# Fitting a nanobody to a Bacillaceae zinc protease

The site on this zinc protease from Bacillaceae posed a problem of mixed chemistry. Its β-strands displayed aromatic rings among serines, histidines and exposed backbone groups, so a binder had to cover greasy surface while still giving the buried polar atoms hydrogen-bond partners. The starting binder was a 114-residue nanobody.

Target sequence: MSRKQERNQEKPVFHSNRVSRKKETEQAHLCLGYEGLPVGHKDMYSLILLNNILGGSMSSRLFQDVREQRGLAYSVFSYHSSFQDTGMVTIYGGTGAKQLDVLFETIQETLATLKRDGITEKELKNSKEQMKGSLMLSLESTNSRMSRNGKNELLLGRHRSLDEIVEQIDKVSEAGVNEMANSIFSDQFSVSLISPDGVLPKNLA

Starting nanobody: QVQLVESGGGLVQVGGSLRLSCVVSGSNGELKAMGWYRQAPGKRREMVADIPLDIFTLYAGSVKGRFTISRDNAKKTSYLQMNNVKPEDTGVYYCRLYQGNYYWGQGTQVTVSS

Predicted complex (target, then binder):
Amino acid sequence: MSRKQERNQEKPVFHSNRVSRKKETEQAHLCLGYEGLPVGHKDMYSLILLNNILGGSMSSRLFQDVREQRGLAYSVFSYHSSFQDTGMVTIYGGTGAKQLDVLFETIQETLATLKRDGITEKELKNSKEQMKGSLMLSLESTNSRMSRNGKNELLLGRHRSLDEIVEQIDKVSEAGVNEMANSIFSDQFSVSLISPDGVLPKNLA
Amino acid sequence: QVQLVESGGGLVQVGGSLRLSCVVSGSNGELKAMGWYRQAPGKRREMVADIPLDIFTLYAGSVKGRFTISRDNAKKTSYLQMNNVKPEDTGVYYCRLYQGNYYWGQGTQVTVSS
């Protein structure tokens, strides 16, 4: 459709904003947003696997580096969202307010190491198996109610058949994921903070 | 097993308002990221709004200022308040939950008519 070729029709949702809000809580809640990929992008499966390796499971780098190795966060994860014209990769970490600077620095170090060294073959293999397994479990968990409503193709709402999705996952290369990491995790990212004092990490202030 | 059930869809006049709800069942612990997506006729499914925790909200540019996402963690429910609706808001609206995996609801139809 010709609309997909008109890049000036709608502003990207993503902005490199720095926003904070005070809230009387014992925790700091940090979200980092990196521009992702729009719906239907040819490299979407590389991004999906990258995100799984980065922060999508208990074996992911963020979970290991932030929660398991250093105990910096009560919760840390990443996920992606796609819009018509752009997308977002969100990294969330919740920590004690005094640990905010170290949390931010640790996340940045994890991203830098990922970009510098890339992913491992084992990480890619495990991520592919996890994603395919999750897809199959999702289909099995759509019970009689959802099936009765004829919504099974909505689980394939990435506009592709199950076999095509599995094939696209299997085709993703280590190089493809590494290129995606370097493209997504740039110096252009948004920061959203809610904390007792509302003070952004000092490497941003 | 995790299930998401949307409700509140229907017919609404241009400029009107509608509130969608999504109830999550079968999940333990605090829900991570909830969101709303939509699929217009002939188009791909796209994000409308996202609420990673009860604290942050993200919106597609086309709905910012008109739609409000919220959640009630005690009820494991997310809401999408749609105000000043336009014909281009017509489509099937899907609830999404991120909880280590991505979970989708069955969808609820919203039709904007003059």
């Amino acid at each position: 459709m010709s609309r997909k070729q008109e890049r000036n029709q709608e502003k990207p949702v993503f902005h490199s904003n720095r926003v904070s809000r005070k809230k009387e809580t014992e925790q700091a809640h940090l979200c980092l947003g990196y521009e992702g990929l729009p719906v239907g992008h040819k490299d979407m499966y590389s991004l999906i696997l990258l995100n799984n390796i980065l922060g999508g499971s208990m074996s992911s780098r963020l979970f290991q580096d932030v929660r398991e190795q250093r105990g910096l966060a009560y919760s840390v994860f990443s996920y992606h969202s796609s819009f018509q014209d752009t997308g977002m990769v969100t990294i969330y970490g919740g920590t004690g307010a005094k640990q905010l600077d170290v949390l931010f620095e640790t996340i940045q170090e994890t991203l830098a190491t990922l970009k510098r060294d890339g992913i491992t073959e084992k990480e890619l293999k495990n991520s592919k198996e996890q994603m395919k397994g999750s897809l199959m479990l999702s289909l099995e968990s759509t019970n009689s109610r959802m099936s009765r409503n004829g919504k099974n193709e909505l689980l394939l709402g990435r506009h592709r058949s199950l076999d095509e999705i599995v094939e696209q996952i299997d085709k993703v290369s280590e190089a493809g994921v590494n290129e995606m990491a370097n493209s997504i995790f740039s110096d252009q990212f948004s920061v959203s903070l809610i904390s007792p004092d509302g003070v952004l990490p000092k490497n941003l202030a | 097993q995790v299930q998401l059930v949307e409700s509140g869809g229907g017919l609404v006049q241009v400029g009107g308002s509608l509130r969608l709800s999504c109830v999550v069942s079968g999940s333990n612990g605090e829900l991570k990221a909830m969101g709303w997506y939509r699929q217009a006729p002939g188009k791909r499914r796209e994000m409308v709004a996202d609420i990673p925790l009860d604290i942050f909200t993200l919106y597609a540019g086309s709905v910012k200022g008109r739609f409000t996402i919220s959640r009630d963690n005690a009820k494991k429910t997310s809401y999408l308040q749609m105000n000043n609706v336009k014909p281009e808001d017509t489509g099937v609206y899907y609830c999404r939950l991120y909880q280590g995996n991505y979970y989708w609801g069955q969808g609820t139809q919203v039709t904007v008519s003059s």

All structures and outcomes here came from computational prediction rather than measurement, and real binding may differ. Residues are numbered sequentially along each chain, not by an antibody scheme. Each step was compared with the parent sequence, the best design up to that point. Substitutions were always in the binder, and the residues they touched belong to the target.

## Step 1: A33M + I55L + Y102H

Ala33 in CDR1 lay against Tyr79, Ile55 in CDR2 touched His29 and Ile194, and Tyr102 in CDR3 met Tyr79 and hydrogen-bonded to His80. The triple variant scored far below the parent sequence and was discarded. It could not be placed reliably on the target, and no single substitution could be blamed.

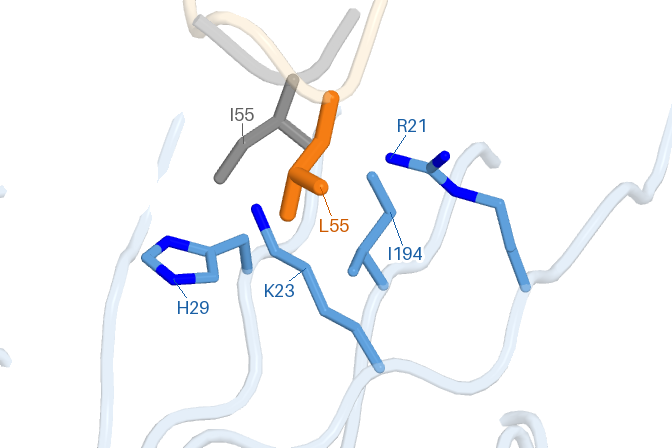
I55L overlaid on the parent's pose near Arg21, Lys23, His29 and Ile194, with the old side chain gray, the new one orange and target residues blue. Dashes in these pictures mark polar contacts in a single prediction; some don't hold up in repeat predictions, and the text doesn't count them.

## Step 2: L58N

Leu58 in CDR2 had no consistent partner on the target. With asparagine there, the modelled interface improved, and L58N was carried forward. Asn58 touched Met88, while binder Leu53 reached His29 and binder Tyr102 gained a hydrogen bond to Asn51. A polar amide may have suited this spot better than an unpartnered hydrophobic group.

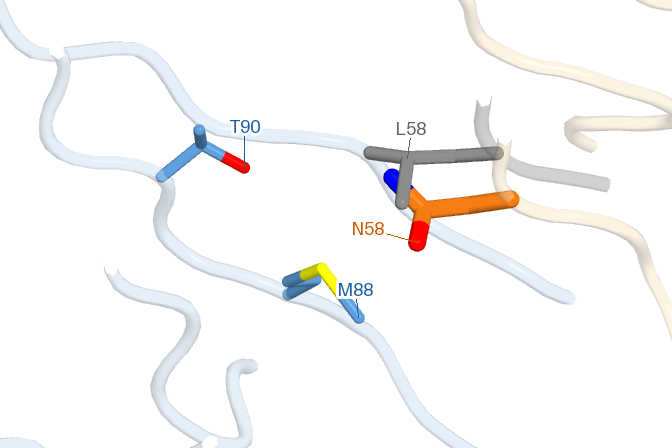
L58N beside target Met88 and Thr90.

## Step 3: A33V

Ala33 offered only a methyl group to Tyr79. Valine was predicted to strengthen binding and joined the parent sequence. It touched both Phe77 and Tyr79, probably because its compact branch filled space beside the rings. The nanobody also shifted: its Leu53 traded His29 for Phe77, its Pro52 eased away from Tyr79, and its Ile55 left Ile194.

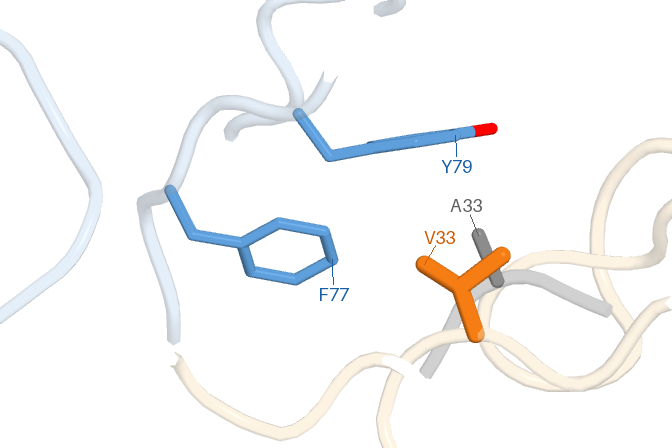
A33V with target Phe77 and Tyr79.

## Step 4: L53A + I55Q + Y102V

Leu53 in CDR2 rested on Phe77 and Tyr92, Ile55 touched His29, and Tyr102 hydrogen-bonded to His80. Replacing them together was predicted to impair binding severely, so the parent sequence stood. No dependable binding geometry emerged. Losing hydrophobic surface and hydrogen bonds at once may have been too much, but the effects could not be separated.

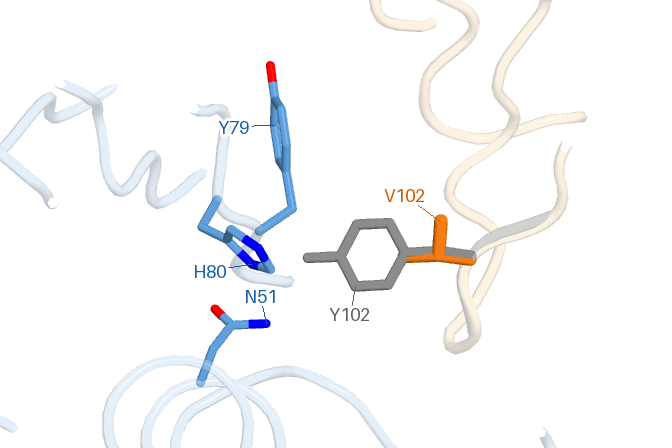
Y102V overlaid on the parent's pose near target Asn51, Tyr79 and His80.

## Step 5: I55L

Ile55, still against His29, was exchanged for its isomer alone. The modelled interface deteriorated sharply, and the variant was dropped. Leucine kept the His29 contact, but binder Phe56 lost Leu30 and Leu193, and binder Asn101 lost a hydrogen bond to Gln130. Moving the side-chain branch may have unsettled CDR2 in this background, although the contacts hardly explained so large a decline.

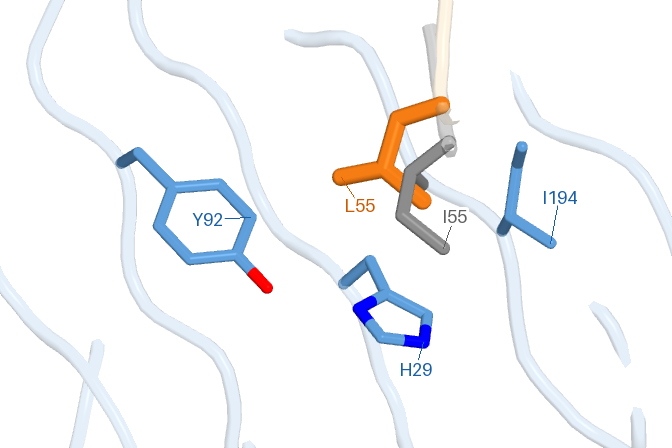
I55L among target His29, Tyr92 and Ile194.

## Step 6: Y98K

Tyr98 in CDR3 lay along Phe77, Ser78 and Tyr79 and hydrogen-bonded to the Ser78 backbone. The lysine variant scored far below the parent sequence and was not kept. Only the Tyr79 contact survived at this position, and a new hydrogen bond from binder Glu46 to Gln84 did not compensate. A long, charged side chain was probably unwelcome beside these aromatic rings.

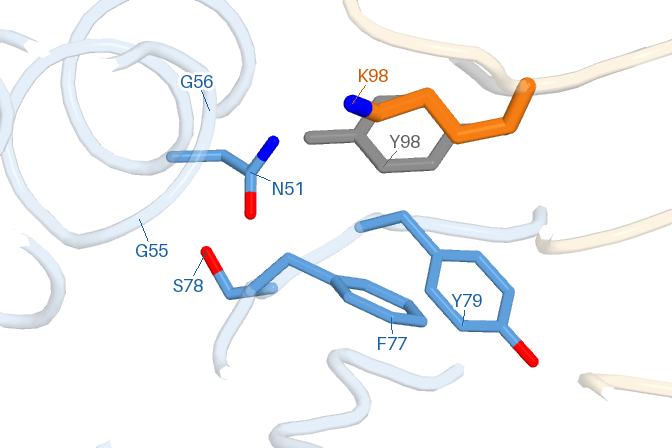
Y98K with target Asn51, Gly55, Gly56, Phe77, Ser78 and Tyr79.

## Step 7: K32E + V33F + R96Y

In CDR1, Lys32 touched Phe77 and Val33 touched Phe77 and Tyr79, while Arg96 in CDR3 hydrogen-bonded to the His80 backbone. This combination was predicted to weaken binding greatly and was set aside. The model settled on no trustworthy arrangement. Charge reversal, crowding by the new rings and removal of the arginine were all possible causes.

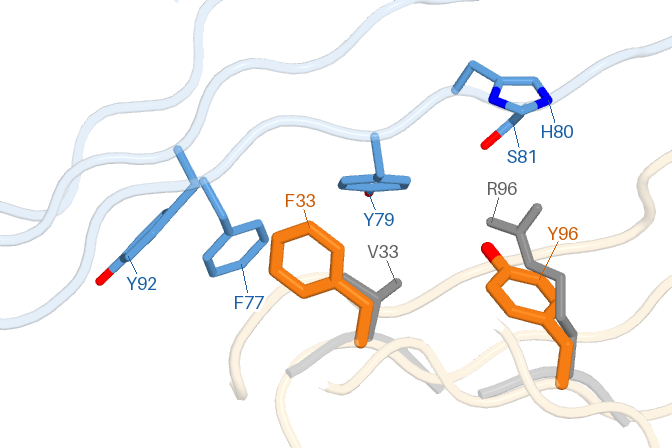
V33F and R96Y overlaid on the parent's pose near target Phe77, Tyr79, His80, Ser81 and Tyr92.

## Step 8: F56Q

Phe56 in CDR2 nestled among His29, Leu30, Cys31, Tyr92, Ser192, Leu193 and Ile194. With glutamine, the modelled interface deteriorated, and phenylalanine stayed. Gln56 retained Cys31 and hydrogen-bonded to Ser192, but gave up the rest as the binder shifted. The new bond apparently could not replace a broad, nonpolar ring.

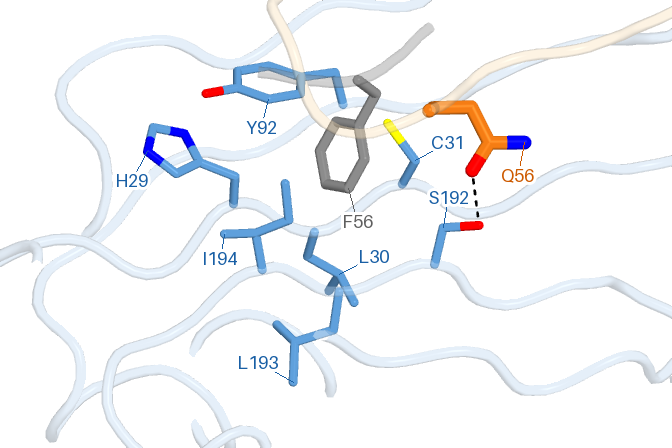
F56Q among target His29, Leu30, Cys31, Tyr92, Ser192, Leu193 and Ile194.

## Step 9: Y102T

Tyr102 lay against His80 and hydrogen-bonded to it, including to its backbone. Threonine scored about level with the parent sequence and was not adopted. Thr102 made no lasting contact, while binder Tyr98 left Phe77 and gained a hydrogen bond to Asn51. That rearrangement may have offset the loss, or Tyr102 contributed less than its contacts suggested.

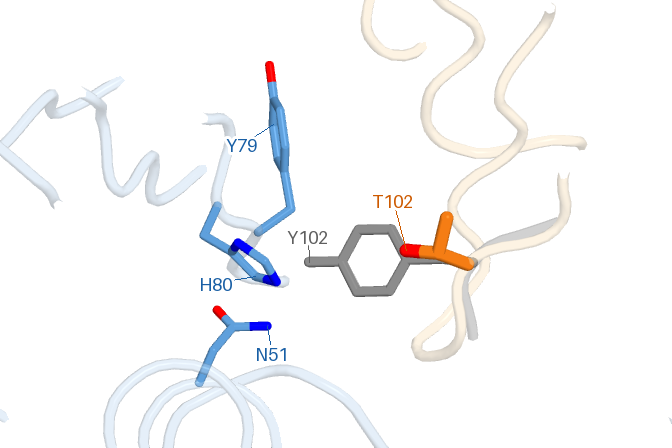
Y102T near target Asn51, Tyr79 and His80.

## Step 10: P52I + I55L + Y98S

Pro52 in CDR2 only grazed Tyr79, Ile55 touched His29, and Tyr98 covered Phe77, Ser78 and Tyr79. Together, the substitutions were predicted to improve binding, and all three entered the parent sequence.

Ile52 reached Phe77, Tyr79 and Tyr92. Leu55 touched His29, Tyr92 and Ile194, and its backbone hydrogen-bonded to Arg21, whereas Ser98 merely brushed Tyr79. Fuller hydrophobic contact from CDR2 may have outweighed the lost tyrosine, though no substitution could be credited individually. I55L had fared badly alone, so its effect seemed to depend on the accompanying changes.

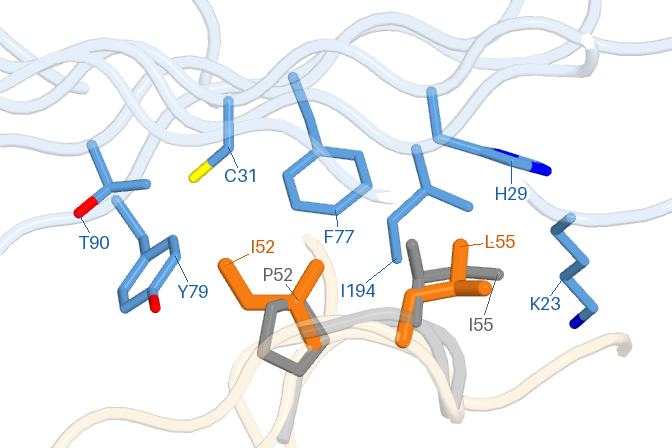
I55L and P52I with target Lys23, His29, Cys31, Phe77, Tyr79, Thr90 and Ile194.

## Step 11: F56D

Phe56 remained seated against His29, Cys31, Tyr92 and the stretch from Ser192 to Ile194. Aspartate was predicted to weaken binding drastically and was rejected. Asp56 only skimmed Cys31 and Ser192, and binder Arg44 and Glu46 lost hydrogen bonds to Gln84. A short carboxylate probably left the pocket unfilled while placing charge in largely nonpolar surroundings.

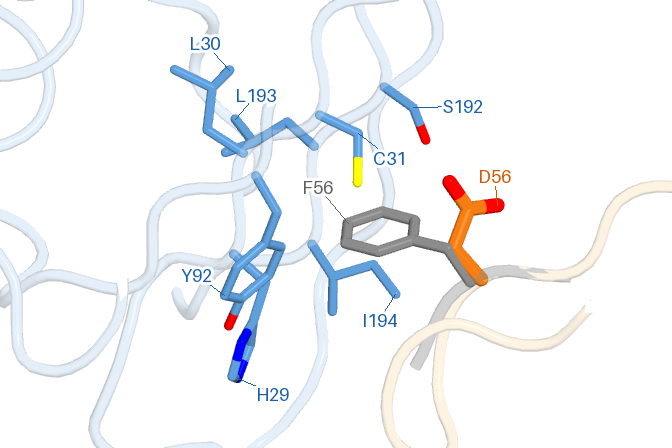
F56D among target His29, Leu30, Cys31, Tyr92, Ser192, Leu193 and Ile194.

## Step 12: N101D

Asn101 in CDR3 touched Ser134 on a target helix. Aspartate left the modelled interface essentially unchanged, so asparagine remained. Asp101 hydrogen-bonded to Ser134, while binder Gln106 lost contact with Arg145. The serine hydroxyl seemed to accept either small polar neighbor.

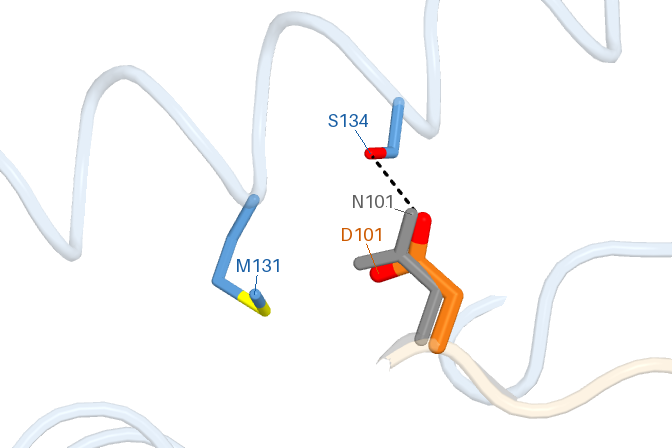
N101D near target Met131 and Ser134.

## Step 13: K32R

Lys32 leaned on Phe77. Arginine made little difference to predicted binding, and the parent sequence was retained. Arg32 touched the same ring, suggesting that either long, positive side chain could serve there.

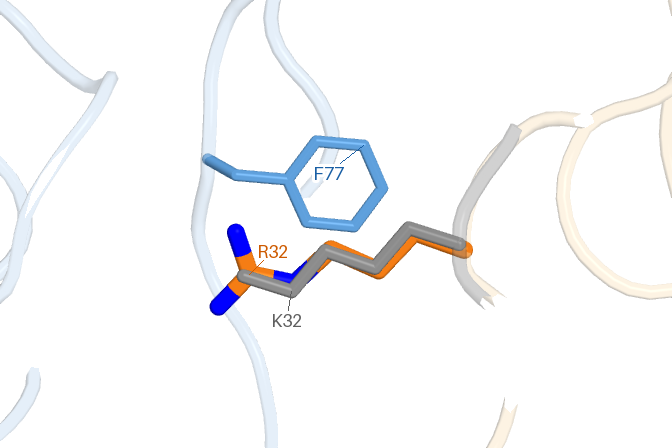
K32R beside target Phe77.

## Step 14: I52F + L53M + Y59W

In CDR2, Ile52 touched Phe77, Tyr79 and Tyr92, Leu53 touched Tyr92, and Tyr59 had no regular partner. The variant scored far below the parent sequence and went no further. Phe52 added Cys31 and Thr90, Met53 kept Tyr92, and Trp59 grazed Phe83. However, the binder's framework lost the bond from Arg44 to Gln84 and the contact from Ala60 to Phe83. The combined bulk may have disturbed the fit there.

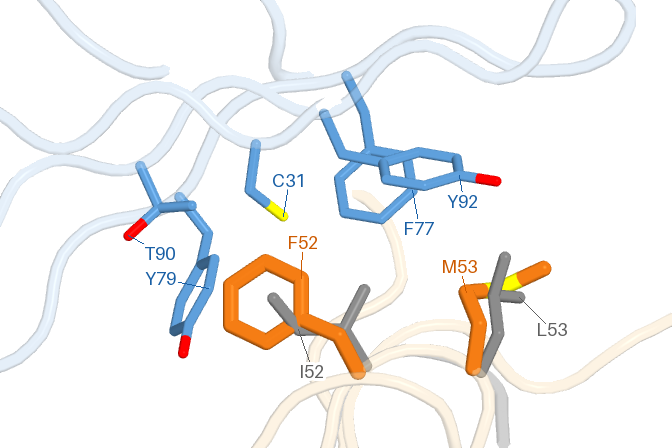
I52F and L53M with target Cys31, Phe77, Tyr79, Thr90 and Tyr92.

## Step 15: L53Q + F56Y + Y59G

Leu53 lay on Tyr92, Phe56 filled its pocket between His29 and Ile194, and Tyr59 was unengaged. The modelled interface deteriorated markedly, and none of the substitutions was kept. Gln53 still met Tyr92, and Gly59 found no partner. Tyr56 hydrogen-bonded to the backbones of His29 and Ile194 but lost Ser192 and Leu193 as the binder moved. The hydroxyl may have displaced the ring, though added polarity at 53 or flexibility at 59 could also have mattered.

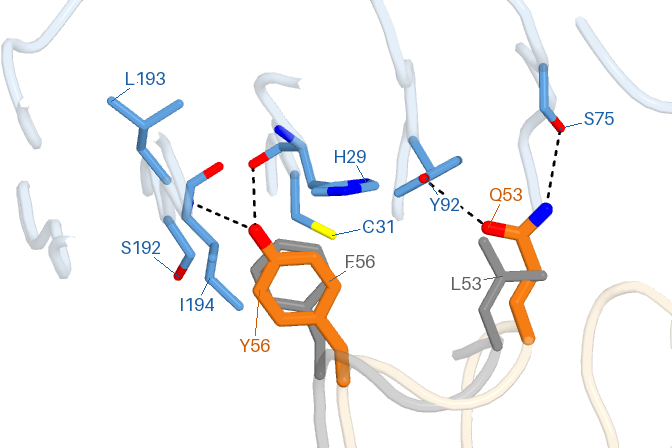
F56Y and L53Q with target His29, Cys31, Ser75, Tyr92, Ser192, Leu193 and Ile194.

## Step 16: R96V

Arg96 hydrogen-bonded to the His80 backbone. Valine was predicted to impair binding strongly and was discarded. Val96 had no stable contact, the nanobody shifted, and its Tyr102 lost Asn51 and Tyr79. The arginine probably helped hold CDR3 against the target strand, which a short hydrocarbon could not do.

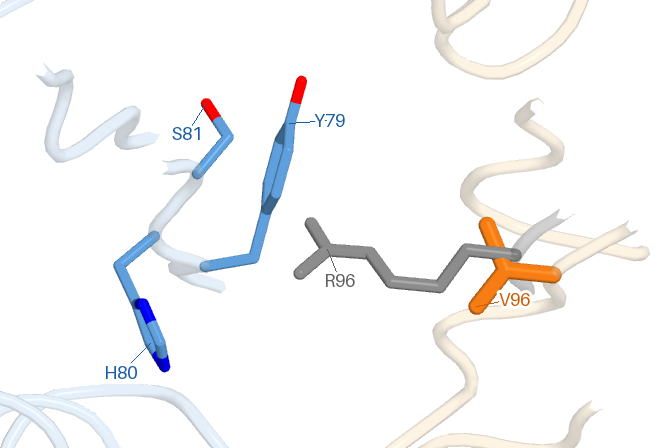
R96V near target Tyr79, His80 and Ser81.

## Step 17: R96S

The same arginine, bonded to the His80 backbone, was replaced by serine. This variant scored below the parent sequence, though by less than valine had, and Arg96 stayed. Ser96 did not engage the target, binder Tyr102 lost Tyr79, and the framework loosened around Gln84. Polarity alone seemed insufficient without arginine's reach.

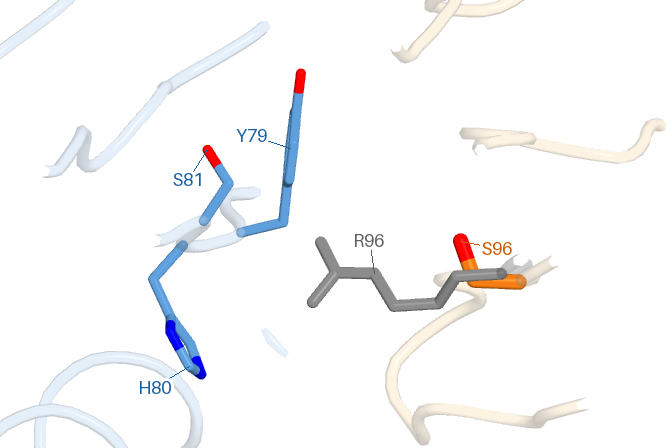
R96S near target Tyr79, His80 and Ser81.

## The resulting design

The best design came from step 10 and carried A33V + P52I + I55L + L58N + Y98S. It scored far above the starting nanobody, and its interface was predicted with confidence.

Final nanobody: QVQLVESGGGLVQVGGSLRLSCVVSGSNGELKVMGWYRQAPGKRREMVADIILDLFTNYAGSVKGRFTISRDNAKKTSYLQMNNVKPEDTGVYYCRLSQGNYYWGQGTQVTVSS

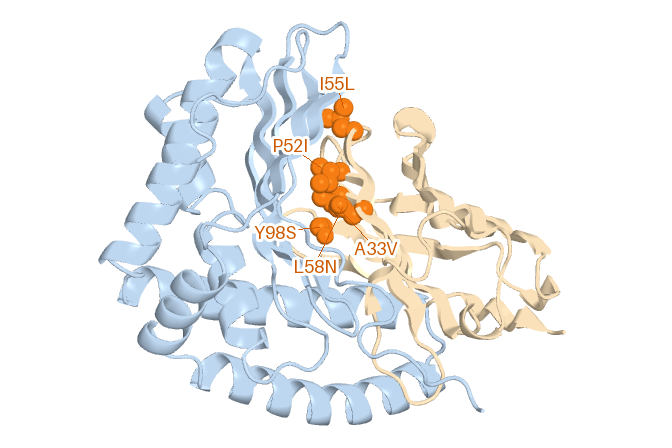
The whole final complex, with the target pale blue, the binder pale orange and side chains that differ from the start shown as orange spheres.

## What this target wants from a binder

The predictions favored hydrophobic side chains of moderate size over the target's Phe77, Tyr79 and Tyr92: valine at binder position 33 and, as part of a combination, isoleucine at 52 and leucine at 55, alongside the original Leu53. They also favored phenylalanine at 56, in the pocket formed by target His29, Cys31, Tyr92 and Ser192 to Ile194.

Among polar residues, the predictions favored arginine at binder position 96, reaching the target's His80 backbone, and asparagine at 58 beside Met88. The binder's Asp50 bonded to Tyr79, and its framework residues Arg44, Glu46 and Met47 engaged the target from Ser81 to Gln84, but these were never varied. Binder positions 32, 101 and 102 tolerated arginine, aspartate and threonine, respectively, without gain.

The choices to avoid, as modelled, were glutamine or aspartate at 56, short side chains at 96, lysine at 98, and I55L without its companions. Combinations that placed bulky residues at 33 or 52 also fared poorly. Overall, the predictions favored a snug fit over the aromatic strands, and extra contacts or hydrogen bonds did not by themselves make a better design.